Changing a minibinder against a flavodoxin-like protein

The target was a flavodoxin-like domain-containing protein from Erysipelotrichales: MRVQVVYTTHCKEAKLLAEDMARYARTYAKPMTDFNFHEEIDLLVIGFEEYPCLKDKELEEFICKLSRQYIRNVALFNLFCLKNKQMDQIIELCQKQDLPLMRETYSCKKGLLSKCVLSDDIISDGRTYIEDMVNVCNHYY

The starting design was an 85-residue minibinder: QEVYMNYSTYRKLVREAQEKYGENYDYRFLLQDSNGKYYPILGEPYDREFNSKDEAIEYYEKEGFEFLEQVEEENRTYLIFKKKK

Modelled complex:
Amino acid sequence: MRVQVVYTTHCKEAKLLAEDMARYARTYAKPMTDFNFHEEIDLLVIGFEEYPCLKDKELEEFICKLSRQYIRNVALFNLFCLKNKQMDQIIELCQKQDLPLMRETYSCKKGLLSKCVLSDDIISDGRTYIEDMVNVCNHYY
Amino acid sequence: QEVYMNYSTYRKLVREAQEKYGENYDYRFLLQDSNGKYYPILGEPYDREFNSKDEAIEYYEKEGFEFLEQVEEENRTYLIFKKKK
Repeated sequence: MRVQVVYTTHCKEAKLLAEDMARYARTYAKPMTDFNFHEEIDLLVIGFEEYPCLKDKELEEFICKLSRQYIRNVALFNLFCLKNKQMDQIIELCQKQDLPLMRETYSCKKGLLSKCVLSDDIISDGRTYIEDMVNVCNHYY
Repeated sequence: QEVYMNYSTYRKLVREAQEKYGENYDYRFLLQDSNGKYYPILGEPYDREFNSKDEAIEYYEKEGFEFLEQVEEENRTYLIFKKKK
């Protein structure tokens, strides 16, 4: 089974969590700018962060280039500050793009004063999340 | 459809079931959508769906699970099953 983890390029916490998840799942994480849109992938895990003052065009443009022709399953995780409106918007975009989105999403609330540091609980839950997503994909394929 | 959920909510459901019914079981949860259909939590996007509670119970009993209860939480309906590890 081929698993790949990607993250929004300017998102420091999403990068850290993506890299830890990927290491745990014995794969690697890369920024969205390095993604090969024609590579066949069984599970694509997409990580991003909420930026209250800015819209993330990189993430939206990335998702709009994806196709179920190459991607068998998509899983989403994010880190949010106050209200998790971004995840709902990205789920809707994935649905409009007809992507095979896993029903479980992993959303972590980050502290307003916390920067570039992930709690042990966030890391631990991220590891069980990607393990569960991998196990679901292996069980049914 | 309203079958998407936060992974943290799933982990909470597992923990609560383990506290109530024991830790040495495999648990399965089904989420009811707004149309009354039931979907497995931790299923791939095109996984099995059930048109009724009785249909779901019949399926999981054949797979060796015991139906435990239906629970209402956070304006959502869940079916809970367990099987010995």

The site centred on a target loop, Leu101 to Thr105, which paired backbone to backbone with the binder's Met5 and Tyr7. Around it lay the target's Ile91, Tyr140 and a helix bearing Asp125, Thr128, Tyr129 and Asp132. Every residue named here with a number below 50 belongs to the binder, and the others belong to the target.

All structures and outcomes were computed predictions, untested by experiment. Each trial altered the best design so far, the incumbent, and was judged against it. Changes were carried forward only when they produced a new incumbent.

Trial 1 changed Met5 to Gly, Arg11 to Lys, Ile41 to Leu and Leu42 to Tyr. Arg11 had formed a salt bridge with the target's Asp125, while Ile41 and Leu42 lay against Glu104. Predicted affinity fell sharply. Gly5 kept the backbone pairing, but the salt bridge disappeared, as did a backbone hydrogen bond from position 42 to Glu104. Either loss may have contributed.

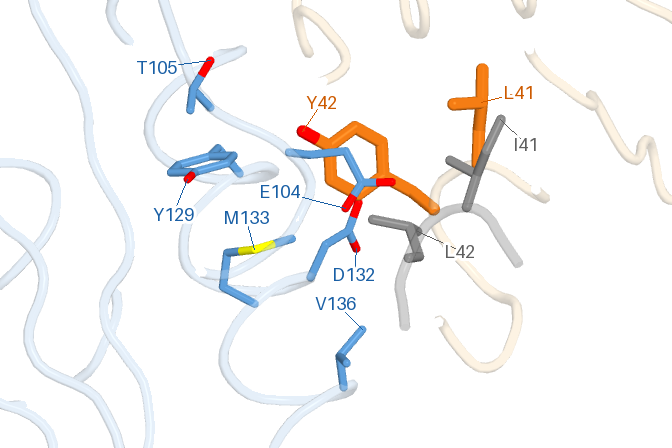
Leu42 to Tyr and Ile41 to Leu, with old side chains gray, new ones orange and target residues, including Glu104 and Met133, blue. Dashes in these pictures mark polar contacts in a single prediction; the discussion ignores those that don't recur across predictions.

Trial 2 changed Met5 to Arg, Ile41 to Tyr, Leu42 to Thr and Pro45 to Val. Of the old residues, only Pro45 had lacked a steady contact. The set was predicted to be very damaging. Positions 41 and 42 now only grazed Glu104, and Arg5 sat near the target's Arg103, suggesting both looser packing and charge repulsion.

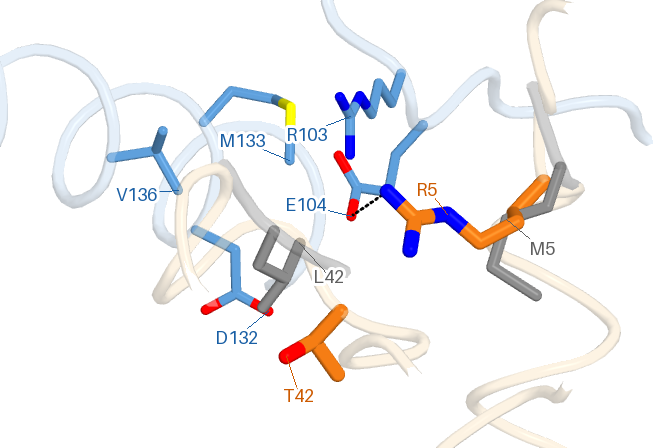
Met5 to Arg and Leu42 to Thr, with the target's Arg103 and Glu104.

Trial 3 changed Tyr4 to Gln in the binder's opening loop, where the ring had rested on the target's Ile91, Leu101, Met102 and Arg103. Predicted affinity was much higher, and this became the incumbent. Gln4 retained most of the packing and added hydrogen bonds to Gln95 and the Met102 backbone. Its flexible amide probably reached polar partners that the ring had left unsatisfied.

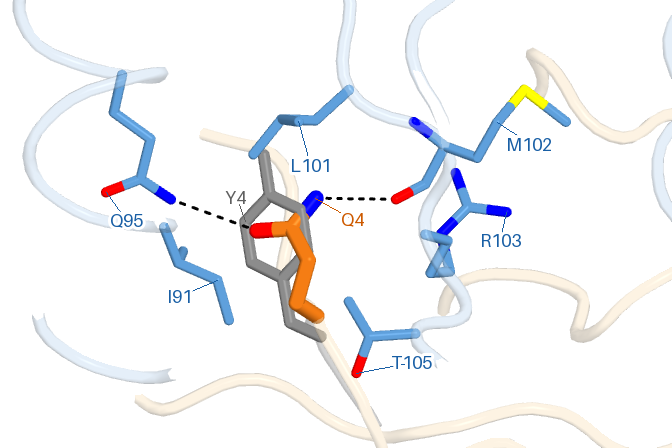
Tyr4 to Gln, with the target's Ile91, Gln95 and Met102.

Trial 4 changed Gln4 back to Tyr, Met5 to Gln, Tyr46 to Asp and Asp47 to Ser. In the incumbent, loop residue Tyr46 lay against the target's central loop, Val136 and Tyr140, and hydrogen-bonded to Arg103 and Glu104. Predicted binding was reduced. Asp46 traded that network for a salt bridge with Arg68, and position 4 lost its hydrogen bonds. The new contacts apparently did not compensate.

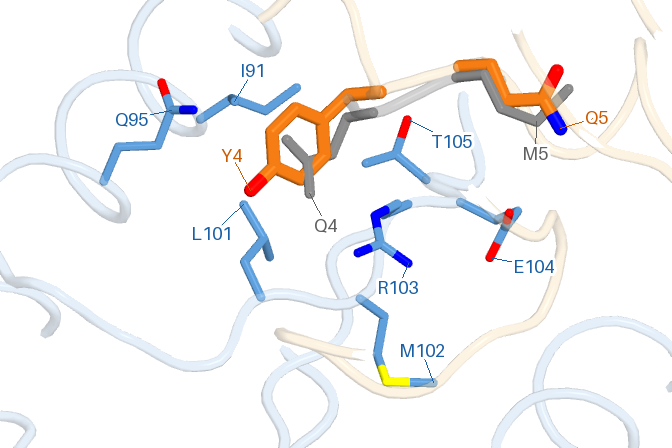
Gln4 to Tyr and Met5 to Gln, with the target's Gln95, Arg103 and Thr105.

Trial 5 changed Tyr7 to Met, Glu44 to Leu, Tyr46 to Asp and Asp47 to Asn. Tyr7, in the binder's first helix, had nestled against the target's Tyr106 and Tyr129 and hydrogen-bonded to Thr128 and Asp132. Predicted affinity was far lower, and the binder could not be placed reliably. Removing two well-connected tyrosines together was a plausible cause.

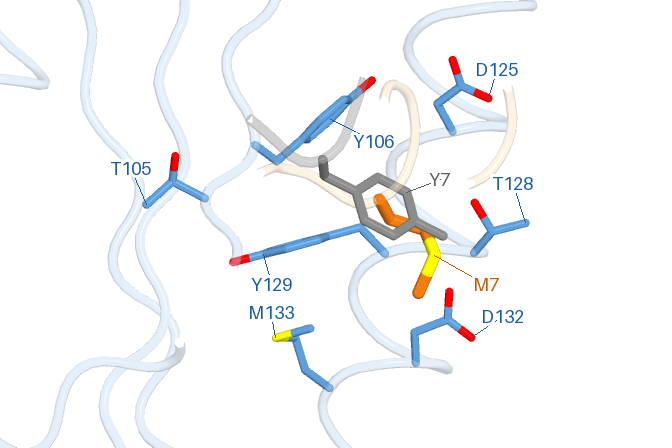
Tyr7 to Met, overlaid on the incumbent's pose, with the target's Thr128, Tyr129 and Asp132.

Trial 6 changed Asp47, which leaned on the target's Tyr140, to Ala. Predicted affinity fell. Ala47 made no lasting contact, Ile41 and Tyr46 stopped packing against Glu104, and Glu44 lost a hydrogen bond to His139. Aspartate may have helped position the whole binder loop.

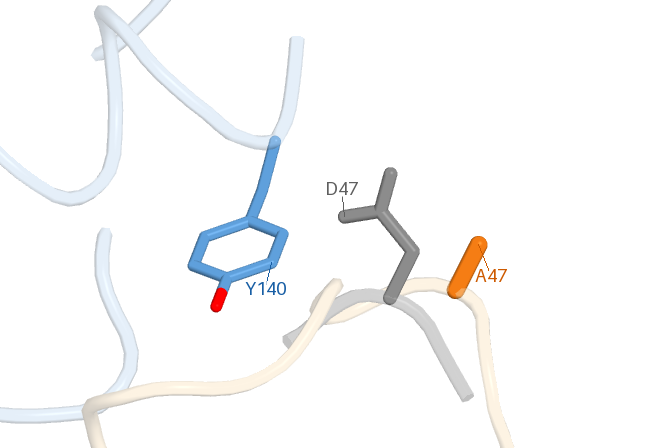
Asp47 to Ala, with the target's Tyr140.

Trial 7 changed Glu2 to Gly, Met5 to Ile, Arg11 to Lys and Glu44 to Pro. In the incumbent, Glu2 hardly reached the target, Met5 paired through its backbone, Arg11 rested on Thr128 and Glu44 bonded to His139. Predicted affinity rose, and all four changes entered the new incumbent. Ile5 added packing against Glu104, Lys11 formed a salt bridge with Asp125, Pro44 met Tyr140, and Tyr46 gained backbone pairing with Tyr140. Isoleucine favors an extended backbone and proline stiffens loops, which may have helped, but no change could be credited alone.

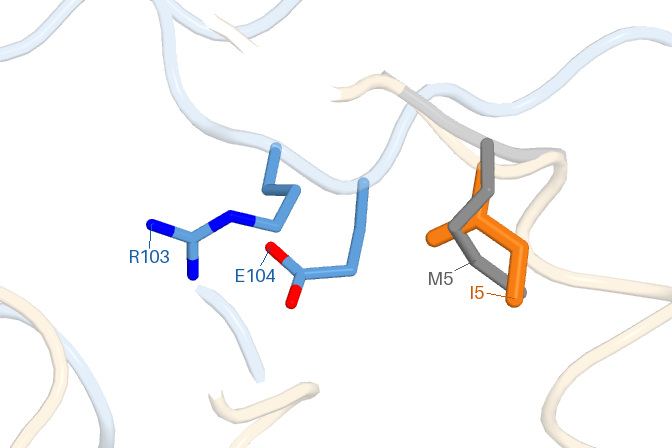
Met5 to Ile, with the target's Arg103 and Glu104.

Trial 8 changed Asn6, a loop residue that brushed the target's Thr105 to Ser107, to Gln. Predicted binding was essentially unchanged. The longer amide also made only glancing contacts, probably too slight to matter.

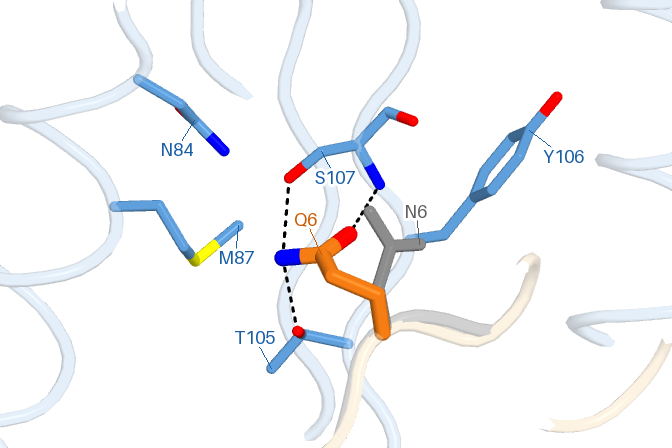
Asn6 to Gln, with the target's Asn84, Thr105 and Ser107.

Trial 9 changed Gln4 to Trp, Ile5 to Arg, Gly43 to Thr and Asp47 to Tyr. The first two had held the target's central loop, while the others lay by Tyr140 and Tyr141. Predicted binding was greatly reduced. Trp4 packed without glutamine's hydrogen bonds, Arg5 gained a salt bridge with Glu104 but approached the positive Arg103, and Lys11 lost its bridge to Asp125. The lost polar contacts and repulsion likely outweighed the gains.

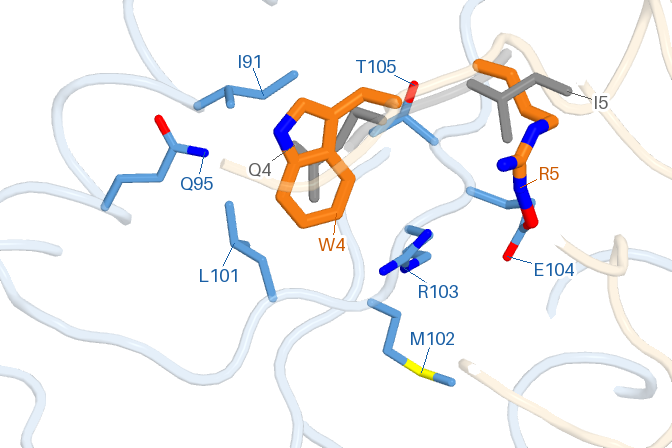
Gln4 to Trp and Ile5 to Arg, with the target's Gln95, Arg103 and Glu104.

Trial 10 changed Val3, which skimmed the target's Arg103, to Thr. This was predicted to be tolerated, with no clear gain. Similar in shape, threonine touched Arg103 just as lightly, so its added polarity seemed unimportant.

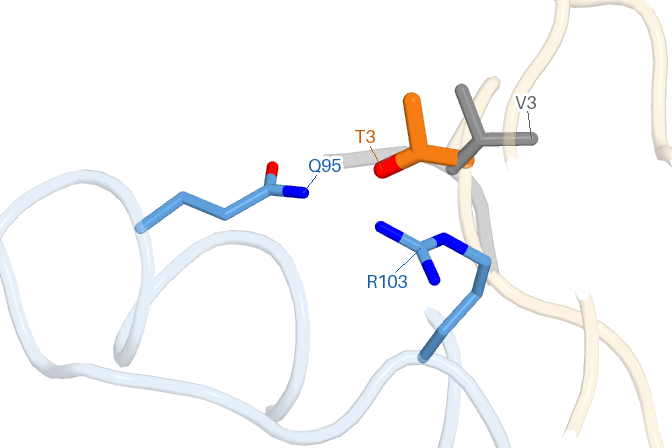
Val3 to Thr, with the target's Gln95 and Arg103.

Trial 11 changed loop residue Gly43, at the fringe of the target's Tyr140, to Ala. Predicted affinity held about level. The contact stayed faint, suggesting room for a methyl group but little use for it.

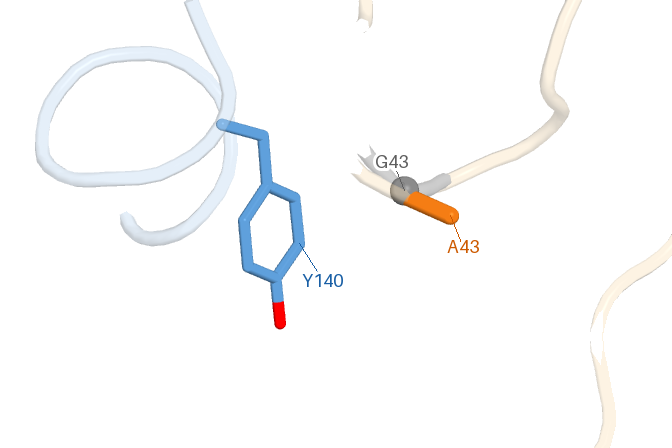
Gly43 to Ala, with the target's Tyr140.

Trial 12 changed Tyr46 to Gln. The tyrosine had contacted the target's Met102 to Glu104, Val136, Tyr140 and Tyr141. The change was predicted to be damaging. Gln46 made only marginal contacts and none of the former hydrogen bonds. Unlike at position 4, an amide apparently could not replace the broad ring.

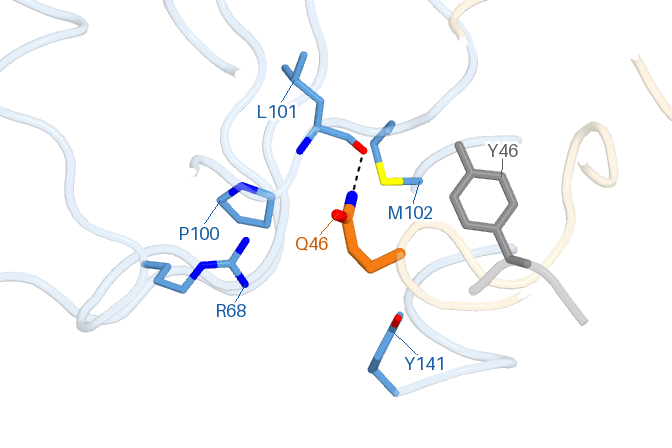
Tyr46 to Gln, with the old binder overlaid on the new pose, beside the target's Arg68, Met102 and Tyr141.

Trial 13 changed Asp47, now resting on the target's Tyr141, to Pro. Predicted affinity was lower. Pro47 gained a backbone hydrogen bond to Arg103, but neighboring Tyr46 lost its own, along with its pairing to Tyr140. Proline's restricted backbone probably unseated the tyrosine.

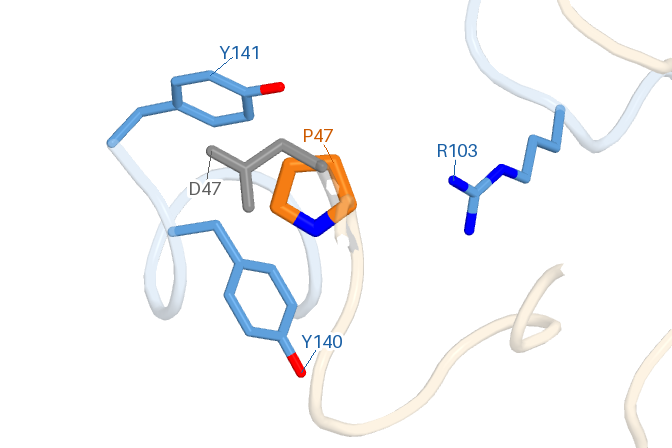
Asp47 to Pro, with the target's Arg103, Tyr140 and Tyr141.

Trial 14 changed Lys11 to His, Tyr39 to Asp, Leu42 to Tyr and Asp47 to Ser. Tyr39, on a binder strand, had lain against the target's Arg103, and Leu42 against Glu104, Asp132 and Met133. Predicted affinity fell steeply. His11 lacked the salt bridge, Asp39 scarcely reached Arg103 despite their opposite charges, and Tyr42 shifted toward Val136. Several losses probably added up.

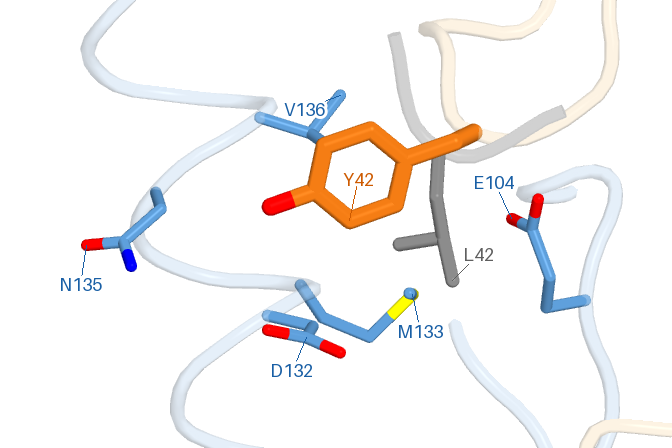
Leu42 to Tyr, with the target's Glu104, Asp132, Met133 and Val136.

Trial 15 changed Asn6, in light contact with the target's Thr105 to Ser107, to Leu. Predicted binding was about the same. Leucine stayed equally peripheral, which suggested there was no hydrophobic pocket within reach.

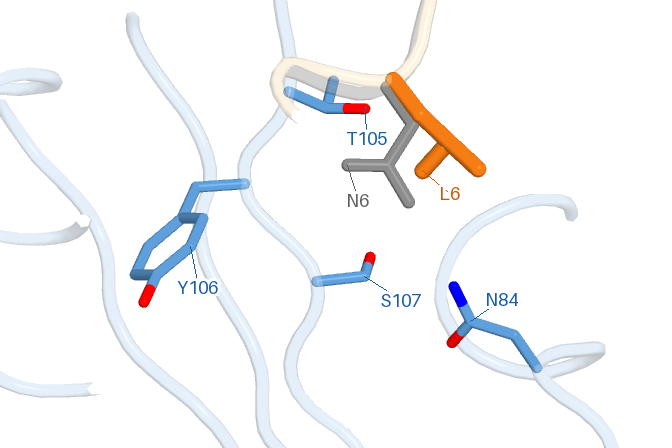
Asn6 to Leu, with the target's Asn84, Thr105 and Ser107.

Trial 16 changed Gly43, still grazing the target's Tyr140, to Ser. The change was predicted to be neutral. Serine also only grazed that ring, consistent with a position indifferent among small residues.

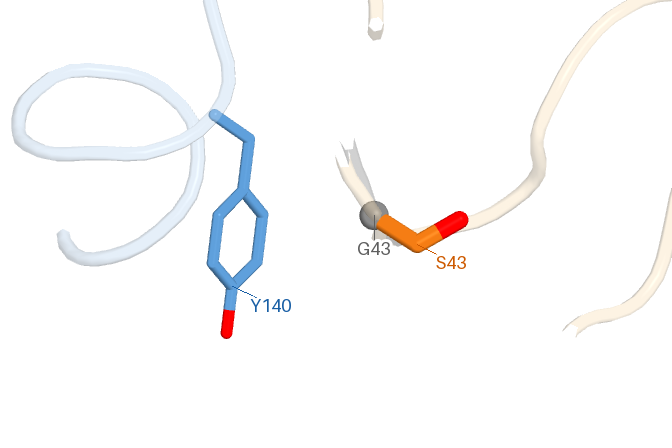
Gly43 to Ser, with the target's Tyr140.

Trial 17 changed Gln4 to Met, Lys11 to Met, Tyr39 to Phe and Leu42 to Glu. Their target partners had included Gln95, Asp125, Arg103 and Met133, respectively. The combination was predicted to be severely damaging, and no dependable arrangement of the complex emerged. Methionines would be unlikely to keep the polar contacts, and Glu42 may have been repelled by Glu104 and Asp132.

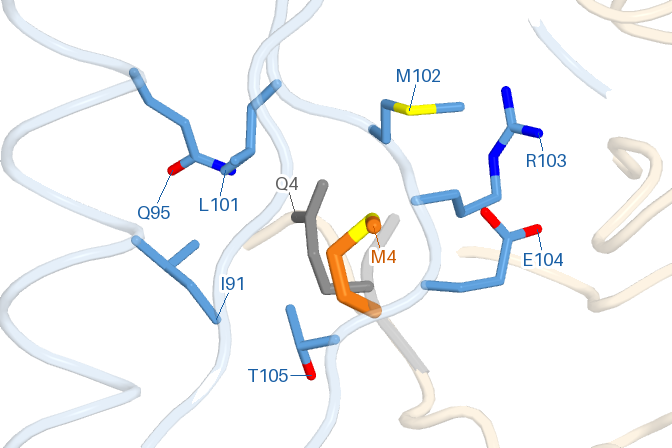
Gln4 to Met, overlaid on the incumbent's pose, with the target's Ile91, Gln95 and Met102.

Trial 18 changed Val3 to Phe, Gln4 to Trp, Ile5 to Thr and Leu42 to Trp. All but Val3 had fitted closely against the target's central loop. Predicted affinity was much lower, and the binder's placement was uncertain. Three bulky rings might have crowded the interface, but there were no reliable contacts to show it.

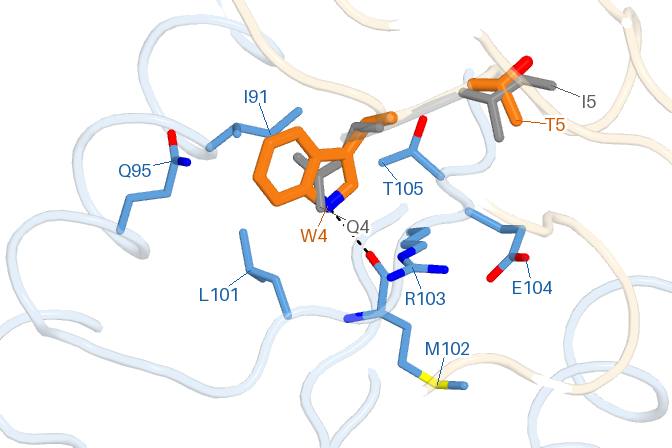
Gln4 to Trp and Ile5 to Thr, with the target's Gln95 and Leu101 to Thr105.

Trial 19 changed Tyr46 to Phe, removing the hydroxyl that had bonded to the target's Glu104 and Arg103 backbone. Predicted binding was reduced. The ring still touched Val136 and Tyr140 but left the central loop, suggesting that the hydroxyl had tethered it there.

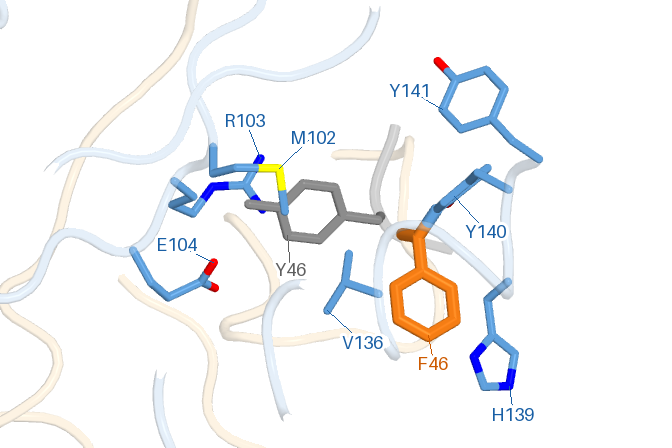
Tyr46 to Phe, with the target's Arg103, Glu104, Val136 and Tyr140.

The best design came from trial 7 and carried Glu2 to Gly, Tyr4 to Gln, Met5 to Ile, Arg11 to Lys and Glu44 to Pro. Its interface was confidently modelled, and its predicted affinity was far higher than the starting design's. Its sequence was: QGVQINYSTYKKLVREAQEKYGENYDYRFLLQDSNGKYYPILGPPYDREFNSKDEAIEYYEKEGFEFLEQVEEENRTYLIFKKKK

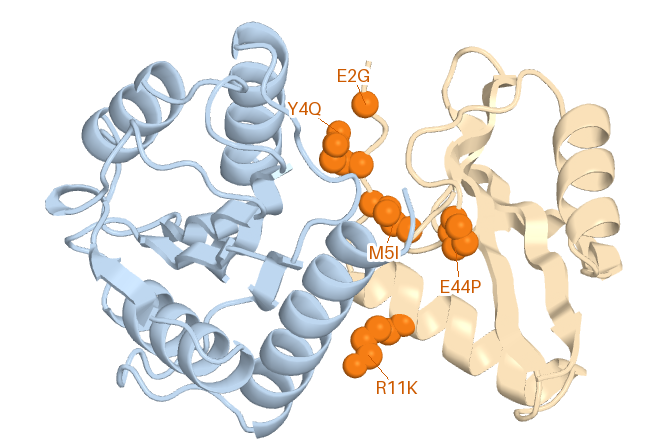
The whole final complex, with the target pale blue, the binder pale orange and side chains that differ from the start as orange spheres.

The predictions favored a binder that paired its backbone with the target's Arg103 and Thr105 through positions 5 and 7, flanked by side chains that both packed and hydrogen-bonded. Single changes gave the clearest support to glutamine at 4, reaching Gln95 and Met102; tyrosine with its hydroxyl at 46; and aspartate over alanine or proline at 47. Grouped changes pointed less certainly to isoleucine at 5, tyrosine at 7 against the target helix, a positive residue at 11 near Asp125, leucine at 42 and proline at 44. Positions 3, 6 and 43 tolerated modest changes without benefit. The predictions disfavored designs with large rings at 4, arginine at 5 beside the target's Arg103, or aromatic, small polar or acidic residues at 42, although the changes at 5 and 42 were never tried alone.